# Editing a nanobody against a Chitinophagaceae acetyltransferase

Our target is an acetyltransferase from a Chitinophagaceae bacterium, possibly just one domain of it: MIAANVTINPLAFIATGAICNTGCIVEHECAVGEFAHIGPGAVLCGNVKVGAGSFVGANAVIRQGVTIGNNAMIGAGAVVVKDVADGVTVVGVPAK

Our starting nanobody, numbered sequentially along the chain, is: QVQLVESGGGSAQPGGSLRLSCAVSGSLSSGFVVGWFRQAPGKQRELVARIYSRGGRPNYADSVKGRFTISRDNGWNTVYLQSNSLKPEDSAVYYCNVVDLLREREEDYIYWGQGTQVTVSS

This is the structural model for those sequences.
Amino acid sequence: MIAANVTINPLAFIATGAICNTGCIVEHECAVGEFAHIGPGAVLCGNVKVGAGSFVGANAVIRQGVTIGNNAMIGAGAVVVKDVADGVTVVGVPAK
Amino acid sequence: QVQLVESGGGSAQPGGSLRLSCAVSGSLSSGFVVGWFRQAPGKQRELVARIYSRGGRPNYADSVKGRFTISRDNGWNTVYLQSNSLKPEDSAVYYCNVVDLLREREEDYIYWGQGTQVTVSS
């Protein structure tokens, strides 16, 4: 599902059941896993990987090259600058 | 190194306006976010508004939608927060924040200003 005003740039891969919600930006070469949810207004910078079932909160920003594991949760407004392990919840600026 | 200097804070009456400025100096990549955060005494720092250098619409906290507008000059040398219809609940120290999203992994990708006080009388 890709909602209104979503930007998806070249070579990005959006897997089955994933949601790219209103106004989010998925930069080049990102991979969004099965049933992952990219929240409204969130930004995935280049070459970001979001694991299956993970939730990227509204307006969160994911730094270029970061890997987010499976079933992770990224808090609304968070800025993620390093990899996030499977099942982990991070919040804040920088996300921890 | 990026340096951020906020200005434009001060006192206002309820319903008034203030325009905050963040002077941005130093070198940024082509991909970064600039945000305004605020922190009232005894409360956690909260995101107020954020803008991404590579497009999209600005993001706002629900508490300020329709009242605050984030903007910038063409060169990203100054980022503004136009704060209208001010309420006592808007009283806080306001911080400018920059995150450089495209640099290679190094320390100091995240920059904060020193803050500017906004006080709205009750």

Every structure and binding outcome we discuss comes from computation, and none has been measured.

## V33I/I110Y

Incorporating V33I/I110Y is predicted to reduce affinity relative to the parent, our name for the best design so far. The binder's Val33, in CDR1, rests against target Val61, and its Ile110, in CDR3, against target Val93 and Pro94. Both edits add bulk, so crowding is possible, but the candidate has no reliable bound structure to check. We keep the parent.

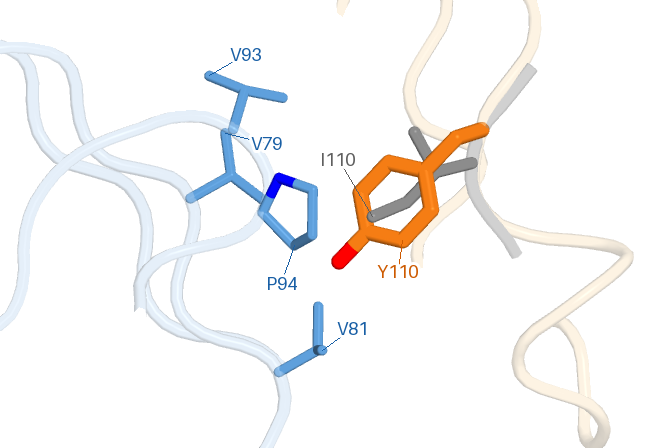
Here is I110Y near target Val79, Val81, Val93 and Pro94, with the old side chain gray, the new one orange and target residues blue. The close-ups each come from a single predicted structure, whose polar contacts are dashed; the text follows the consensus of the predictions, so the two can differ.

## L101M/E104G

The binder is altered by L101M/E104G, and its predicted grip loosens. In CDR3, Leu101 nestles against target Cys45, Val61 and Arg63, while Glu104 only grazes that arginine. Methionine and glycine both add flexibility, which may unsettle the loop, though the uncertain pose leaves this a guess.

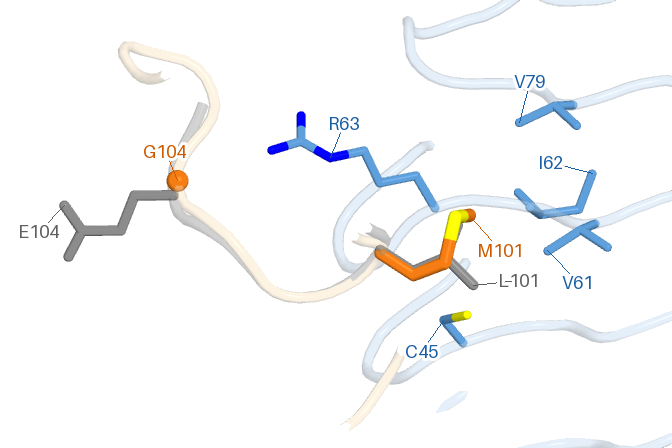
L101M/E104G is shown with target Cys45, Val61, Ile62, Arg63 and Val79.

## L101E/R103G/R105Y/Y109N

L101E/R103G/R105Y/Y109N: a worse binder, by prediction. All four CDR3 positions lie near target Arg63. Leu101 leans on it, Arg103's backbone and Tyr109 hydrogen-bond to it, and Arg105 brings a like charge close. Removing that repulsion sounds helpful, but we also give up a hydrophobic side chain and an aromatic ring, and no convincing complex emerges.

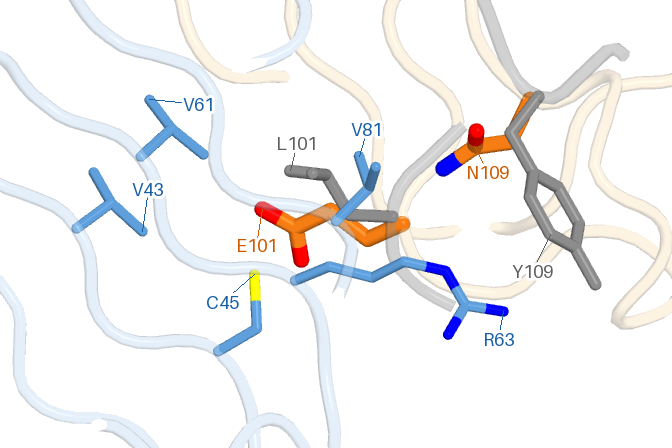
L101E/Y109N is overlaid on the parent's pose, near target Cys45, Val61, Arg63 and Val81.

## Y52S/R103D

Once Y52S/R103D is made, the modelled interaction is undermined. Tyr52, in CDR2, covers target Ile25 and Val43 and hydrogen-bonds to target Glu27, a span too long for serine. Binder residue 103 holds target Arg63 through its backbone, which aspartate could in principle still do. The lost ring is our suspect, but the pose is unresolved and neither edit is isolated.

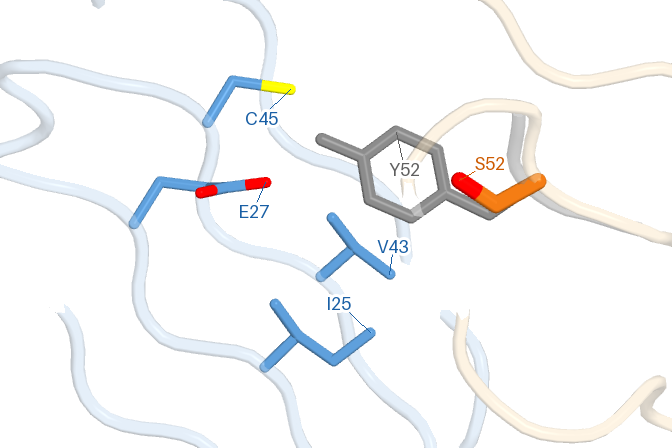
Y52S is overlaid on the parent's pose beside target Ile25, Glu27, Val43 and Cys45.

## R54Y/R105Y

Incorporating R54Y/R105Y is expected to lower affinity. The binder's Arg54, in CDR2, forms a salt bridge with target Glu27, which neutral tyrosine cannot reproduce. That may outweigh any relief from removing binder Arg105's charge near target Arg63. We get no dependable pose, and the parent stands.

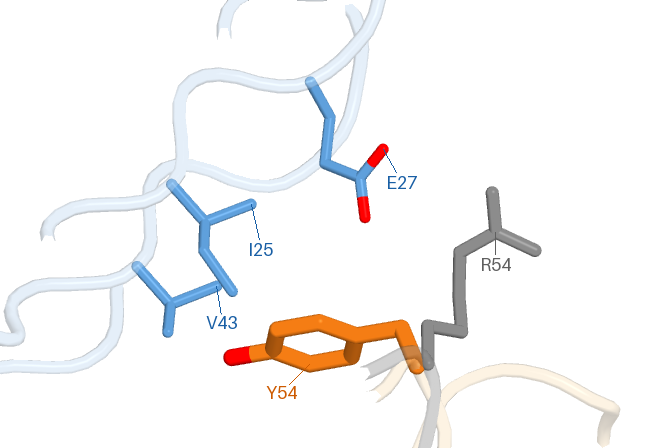
R54Y is placed on the parent's pose with target Ile25, Glu27 and Val43.

## R50L/Y52W/D100N/Y109S

We alter the binder by R50L/Y52W/D100N/Y109S, and its computed grip slackens. Arg50, in CDR2, hydrogen-bonds to the backbone of target Asn59 and Gly77, something a leucine side chain cannot do. The binder's Tyr52 and Tyr109 also lose their hydrogen-bonding hydroxyls, while its Asp100 has no consistent contact to lose. Without a trustworthy complex, we cannot divide the blame.

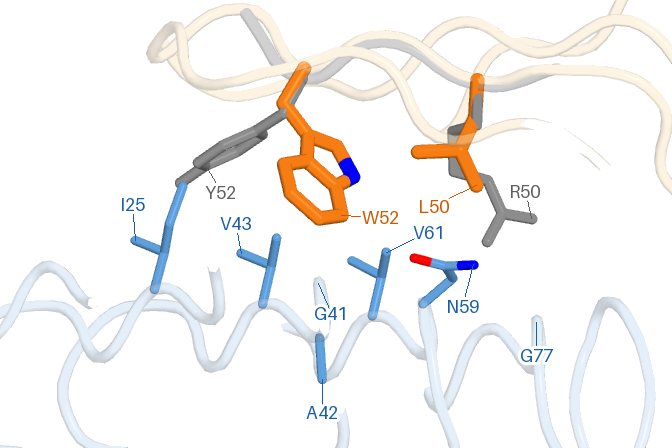
R50L/Y52W is laid onto the parent's pose, near target Ile25, Val43, Asn59, Val61 and Gly77.

## R54K

R54K: a weaker predicted binder. Lysine keeps the positive charge that pairs with target Glu27, yet the candidate finds no settled pose. It is shorter than arginine and offers fewer hydrogen-bonding options, which may matter in this parent. We still carry the starting design.

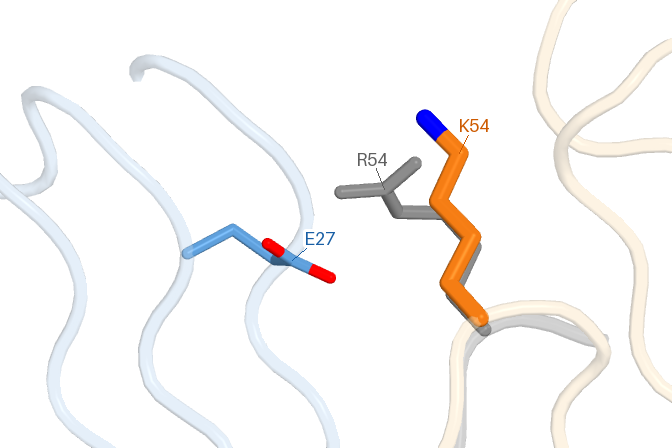
R54K is shown opposite target Glu27.

## R57D/I110M

Once R57D/I110M is made, the predicted interaction is strengthened. The binder's Arg57, in CDR2, only brushes target Asn5, and aspartate makes no lasting contact. Met110 keeps isoleucine's contacts with target Val93 and Pro94, while binder Trp112 loses touch with Val93. A flexible side chain may suit that hydrophobic patch, but the contacts do not really explain the gain. Both edits go forward in the new parent.

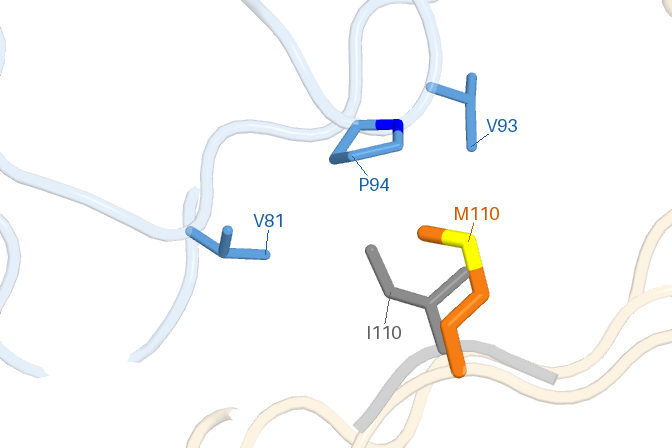
I110M is shown with target Val81, Val93 and Pro94.

## Y52H/G55D/G56I/E104N

Incorporating Y52H/G55D/G56I/E104N is predicted to cut affinity sharply, and no credible pose remains. We shrink the binder's Tyr52 and replace two CDR2 glycines that skim target Ile25. The new Asp55 could be repelled by target Glu27, and branched Ile56 could strain the loop. Binder Glu104, whose backbone bonds to target Arg63 in this parent, changes too, so the cause stays open.

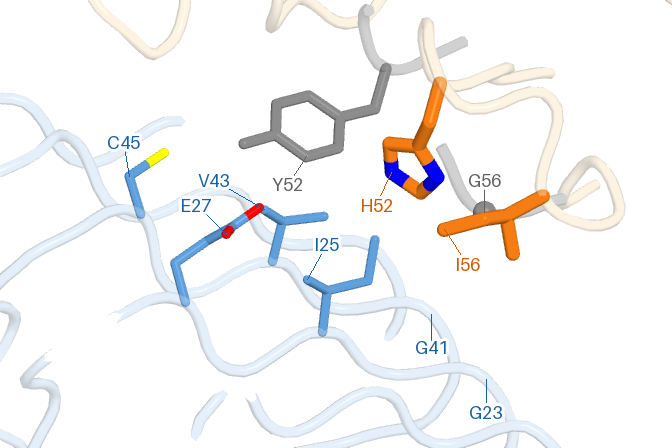
Y52H/G56I is shown near target Gly23, Ile25, Glu27 and Val43.

## R50K/Y52G/R54Y/R105Y

The binder is altered by R50K/Y52G/R54Y/R105Y, and its modelled grip loosens greatly. Binder Arg105 hardly meets the target now, so look at CDR2. We remove the Tyr52 ring and Arg54's salt bridge to target Glu27, and shorten the side chain that reaches the backbone of target Asn59 and Gly77. Disturbing these together plausibly explains why no clear pose survives.

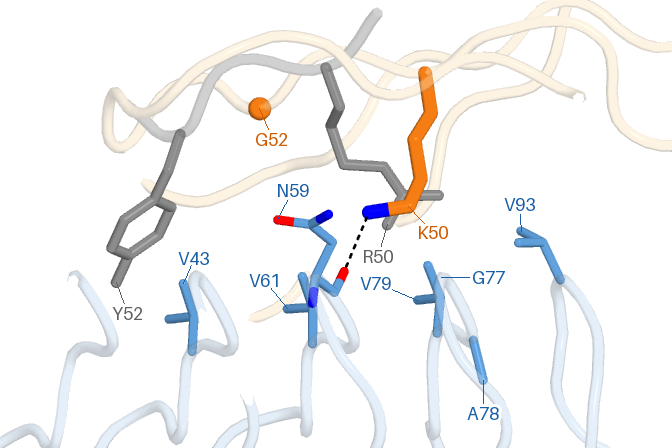
R50K/Y52G appears with target Val43, Asn59, Val61 and Gly77.

## L101E/Y109N

L101E/Y109N: a far worse binder in the prediction, with no well-defined complex. In this parent, Leu101 sits against target Cys45 and Val61, and Tyr109 against target Val81. We are offering a charge and a small polar amide to nonpolar surfaces, which probably costs both packing and desolvation energy.

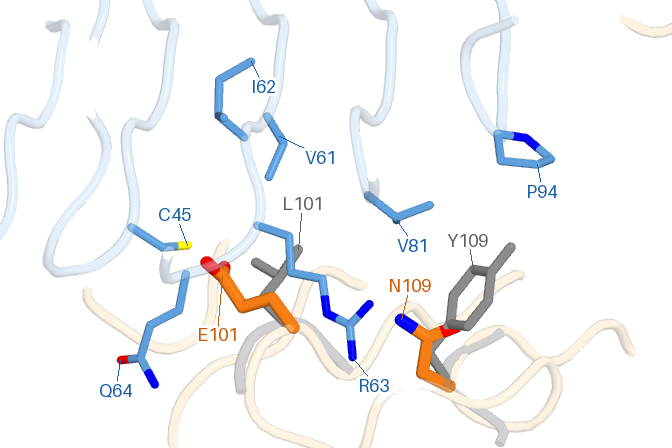
L101E/Y109N is overlaid on the parent's pose with target Cys45, Val61, Arg63 and Val81.

## R50H/R54H

Once R50H/R54H is made, the computed interaction is badly undermined. Histidine is shorter than arginine and mostly neutral. It probably cannot preserve either binder Arg50's bonds to the target backbone or binder Arg54's salt bridge with target Glu27, although the pose is too uncertain to tell.

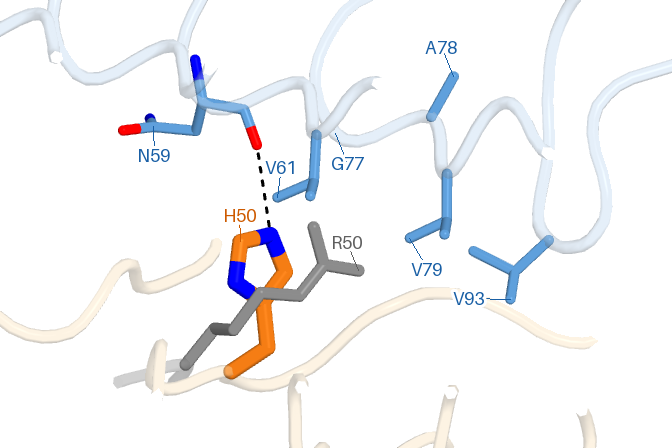
R50H is shown beside target Asn59, Val61, Gly77 and Val79.

## R50L/Y52W

Incorporating R50L/Y52W is expected to reduce affinity severely. We have seen this pair before, and now it comes without CDR3 edits. Leucine forfeits the bonds to target Asn59 and Gly77, and tryptophan lacks the hydroxyl that meets target Glu27. Again the binder cannot be placed reliably, and extra hydrophobicity appears to be no substitute.

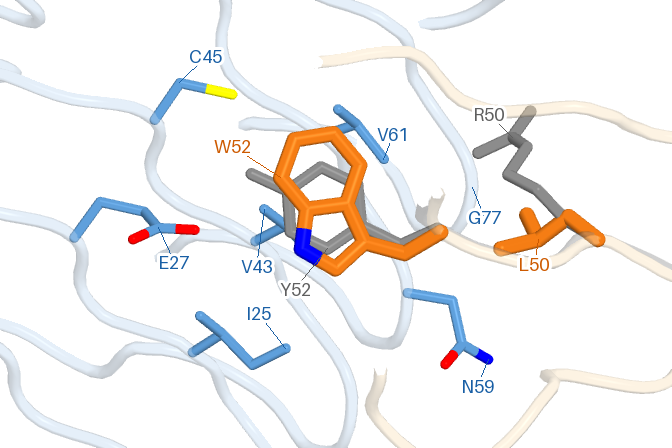
R50L/Y52W is set on the parent's pose among target Ile25, Glu27, Val43, Asn59 and Gly77.

## L101M

We alter the binder by L101M, and its predicted grip loosens. Methionine keeps target Val61 and the backbone bond to target Gln64, leaves Cys45, and reaches Ile62, Arg63 and Val79. Binder Leu102 takes over Cys45, and binder Arg105 gains bonds to target Gly65 and Asp83.

But binder Tyr52 lets go of target Ile25 and Glu27, and binder Met110 leaves target Val93. The local gain seems to be paid for elsewhere, and we keep the parent.

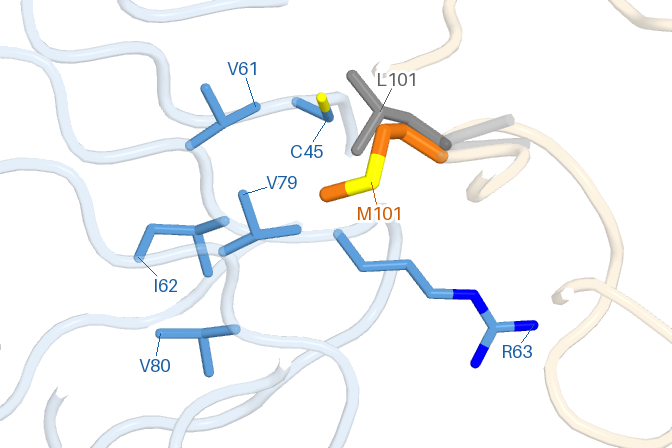
L101M is shown with target Cys45, Val61, Ile62, Arg63 and Val79.

## R50N

R50N: a much poorer predicted binder, with no secure pose. Asparagine can donate hydrogen bonds, but is probably too short to reach the backbone of target Asn59 and Gly77. This single edit suggests that the present parent depends on its Arg50.

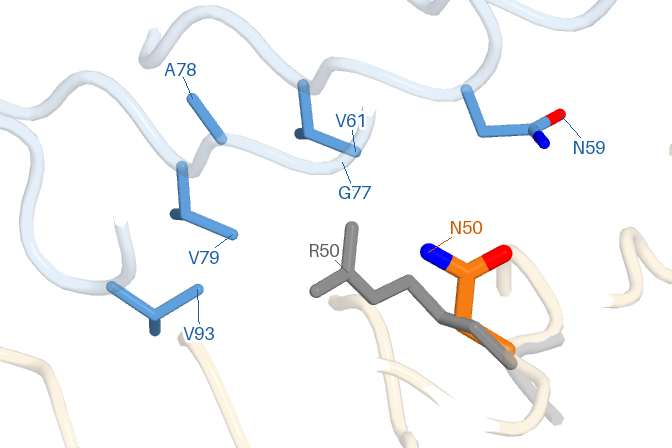
R50N is shown near target Asn59, Gly77, Val79 and Val93.

## R50N/G55Y/V99I/L101M

Once R50N/G55Y/V99I/L101M is made, the modelled interaction is greatly strengthened, although two of these edits hurt on their own. Asn50 gives up arginine's backbone bonds and just grazes target Val79 and Val93. Where glycine offered almost nothing, Tyr55 lies across target Ile25, Glu27 and Val43 and hydrogen-bonds to Glu27. Ile99 keeps valine's contact with target Val79, and Met101 again reaches target Ile62, Arg63 and Val79.

The neighbors rearrange as well. Binder Tyr52 trades target Ile25 and Glu27 for Val61, binder Val33 moves from Val61 to Val79, and binder Leu102 picks up Cys45. Tyr55 may thus fill the gap that L101M alone opens, but no candidate isolates it. All four edits enter the new parent.

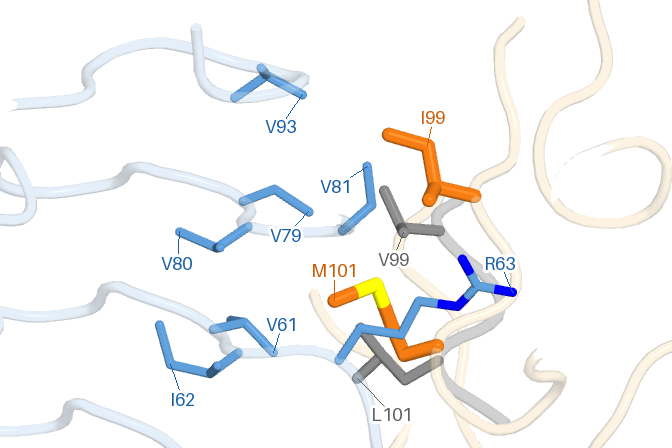
V99I/L101M is shown with target Val61, Ile62, Arg63, Val79 and Val81.

## R54K

Incorporating R54K into this parent is predicted to leave affinity about the same. This time lysine retains the salt bridge with target Glu27. Perhaps binder Tyr55, which also holds Glu27, makes the exact shape of the cation less important. With nothing gained, we keep arginine.

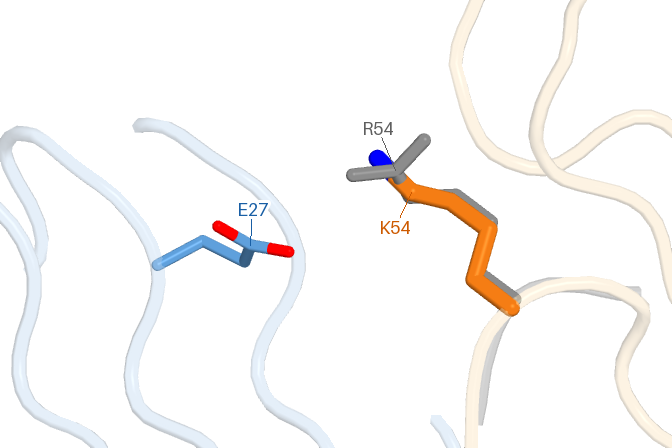
R54K is shown facing target Glu27.

## Y55R/N59T/M101Y/E106D

The binder is altered by Y55R/N59T/M101Y/E106D, and its expected grip becomes far looser. Binder Asn59 and Glu106 make little or no contact, so suspicion falls on the other edits. Arg55 lacks the ring that covers target Ile25 and Val43, and Tyr101 may be too bulky for methionine's place between target Val61 and Val79. There is no reliable pose to confirm either idea.

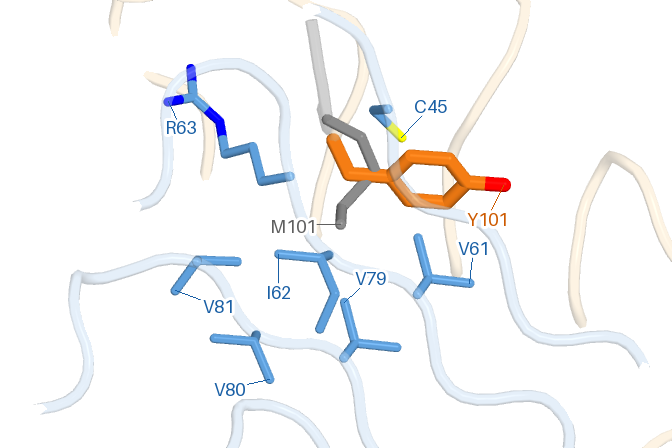
M101Y is shown among target Val61, Ile62, Arg63 and Val79.

## R103T

R103T: a better binder, as predicted by the model. Threonine keeps the backbone hydrogen bond to target Arg63 and adds one from its side chain, and binder Asp100 now bonds to Arg63 through its backbone. Replacing a positive charge with a small hydroxyl probably suits this arginine partner. We carry the edit forward.

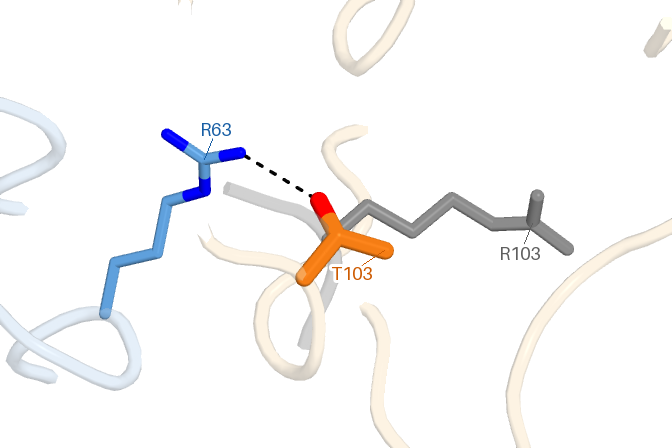
R103T is shown beside target Arg63.

## What this target wants

Our best design carries R50N/G55Y/R57D/V99I/L101M/R103T/I110M, and is predicted to bind far better than the start, with a confidently modelled interface. Its sequence is: QVQLVESGGGSAQPGGSLRLSCAVSGSLSSGFVVGWFRQAPGKQRELVANIYSRYGDPNYADSVKGRFTISRDNGWNTVYLQSNSLKPEDSAVYYCNVIDMLTEREEDYMYWGQGTQVTVSS

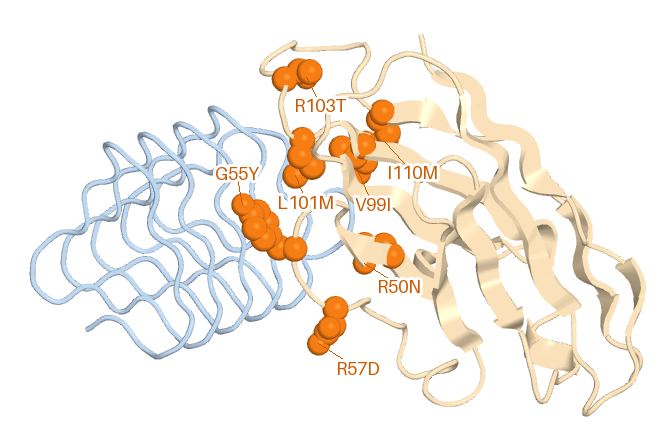
The whole final complex is shown with the target pale blue, the binder pale orange and side chains that differ from the start as orange spheres.

In CDR2, the predictions favor tyrosines at binder positions 52 and 55, covering target Ile25, Val43 and Val61, with Tyr55 hydrogen-bonding to Glu27. Position 54 wants a positive charge for that same glutamate. Arginine serves throughout, and lysine only in the later parent.

In CDR3, they favor a flexible hydrophobic residue at 101 against target Val61, Ile62 and Val79, with methionine paying off only alongside other edits. Binder Leu102 covers target Cys45. Target Arg63 and Gln64 take hydrogen bonds from the loop's backbone, and Arg63 suits a small hydroxyl at binder position 103. The binder's Val33, Phe37, Leu47, Tyr109 and Met110 supply nonpolar surface for target Val79, Val81, Val93 and Pro94.

The predictions argue against a charge or a large ring at binder position 101, and against replacing Tyr52 or Tyr109, though all those warnings come from combined edits. They also disfavor removing the binder's Arg50 without compensating contacts. Above all, they favor judging each edit in its own parent, because an edit that costs predicted affinity alone can belong in the best combination.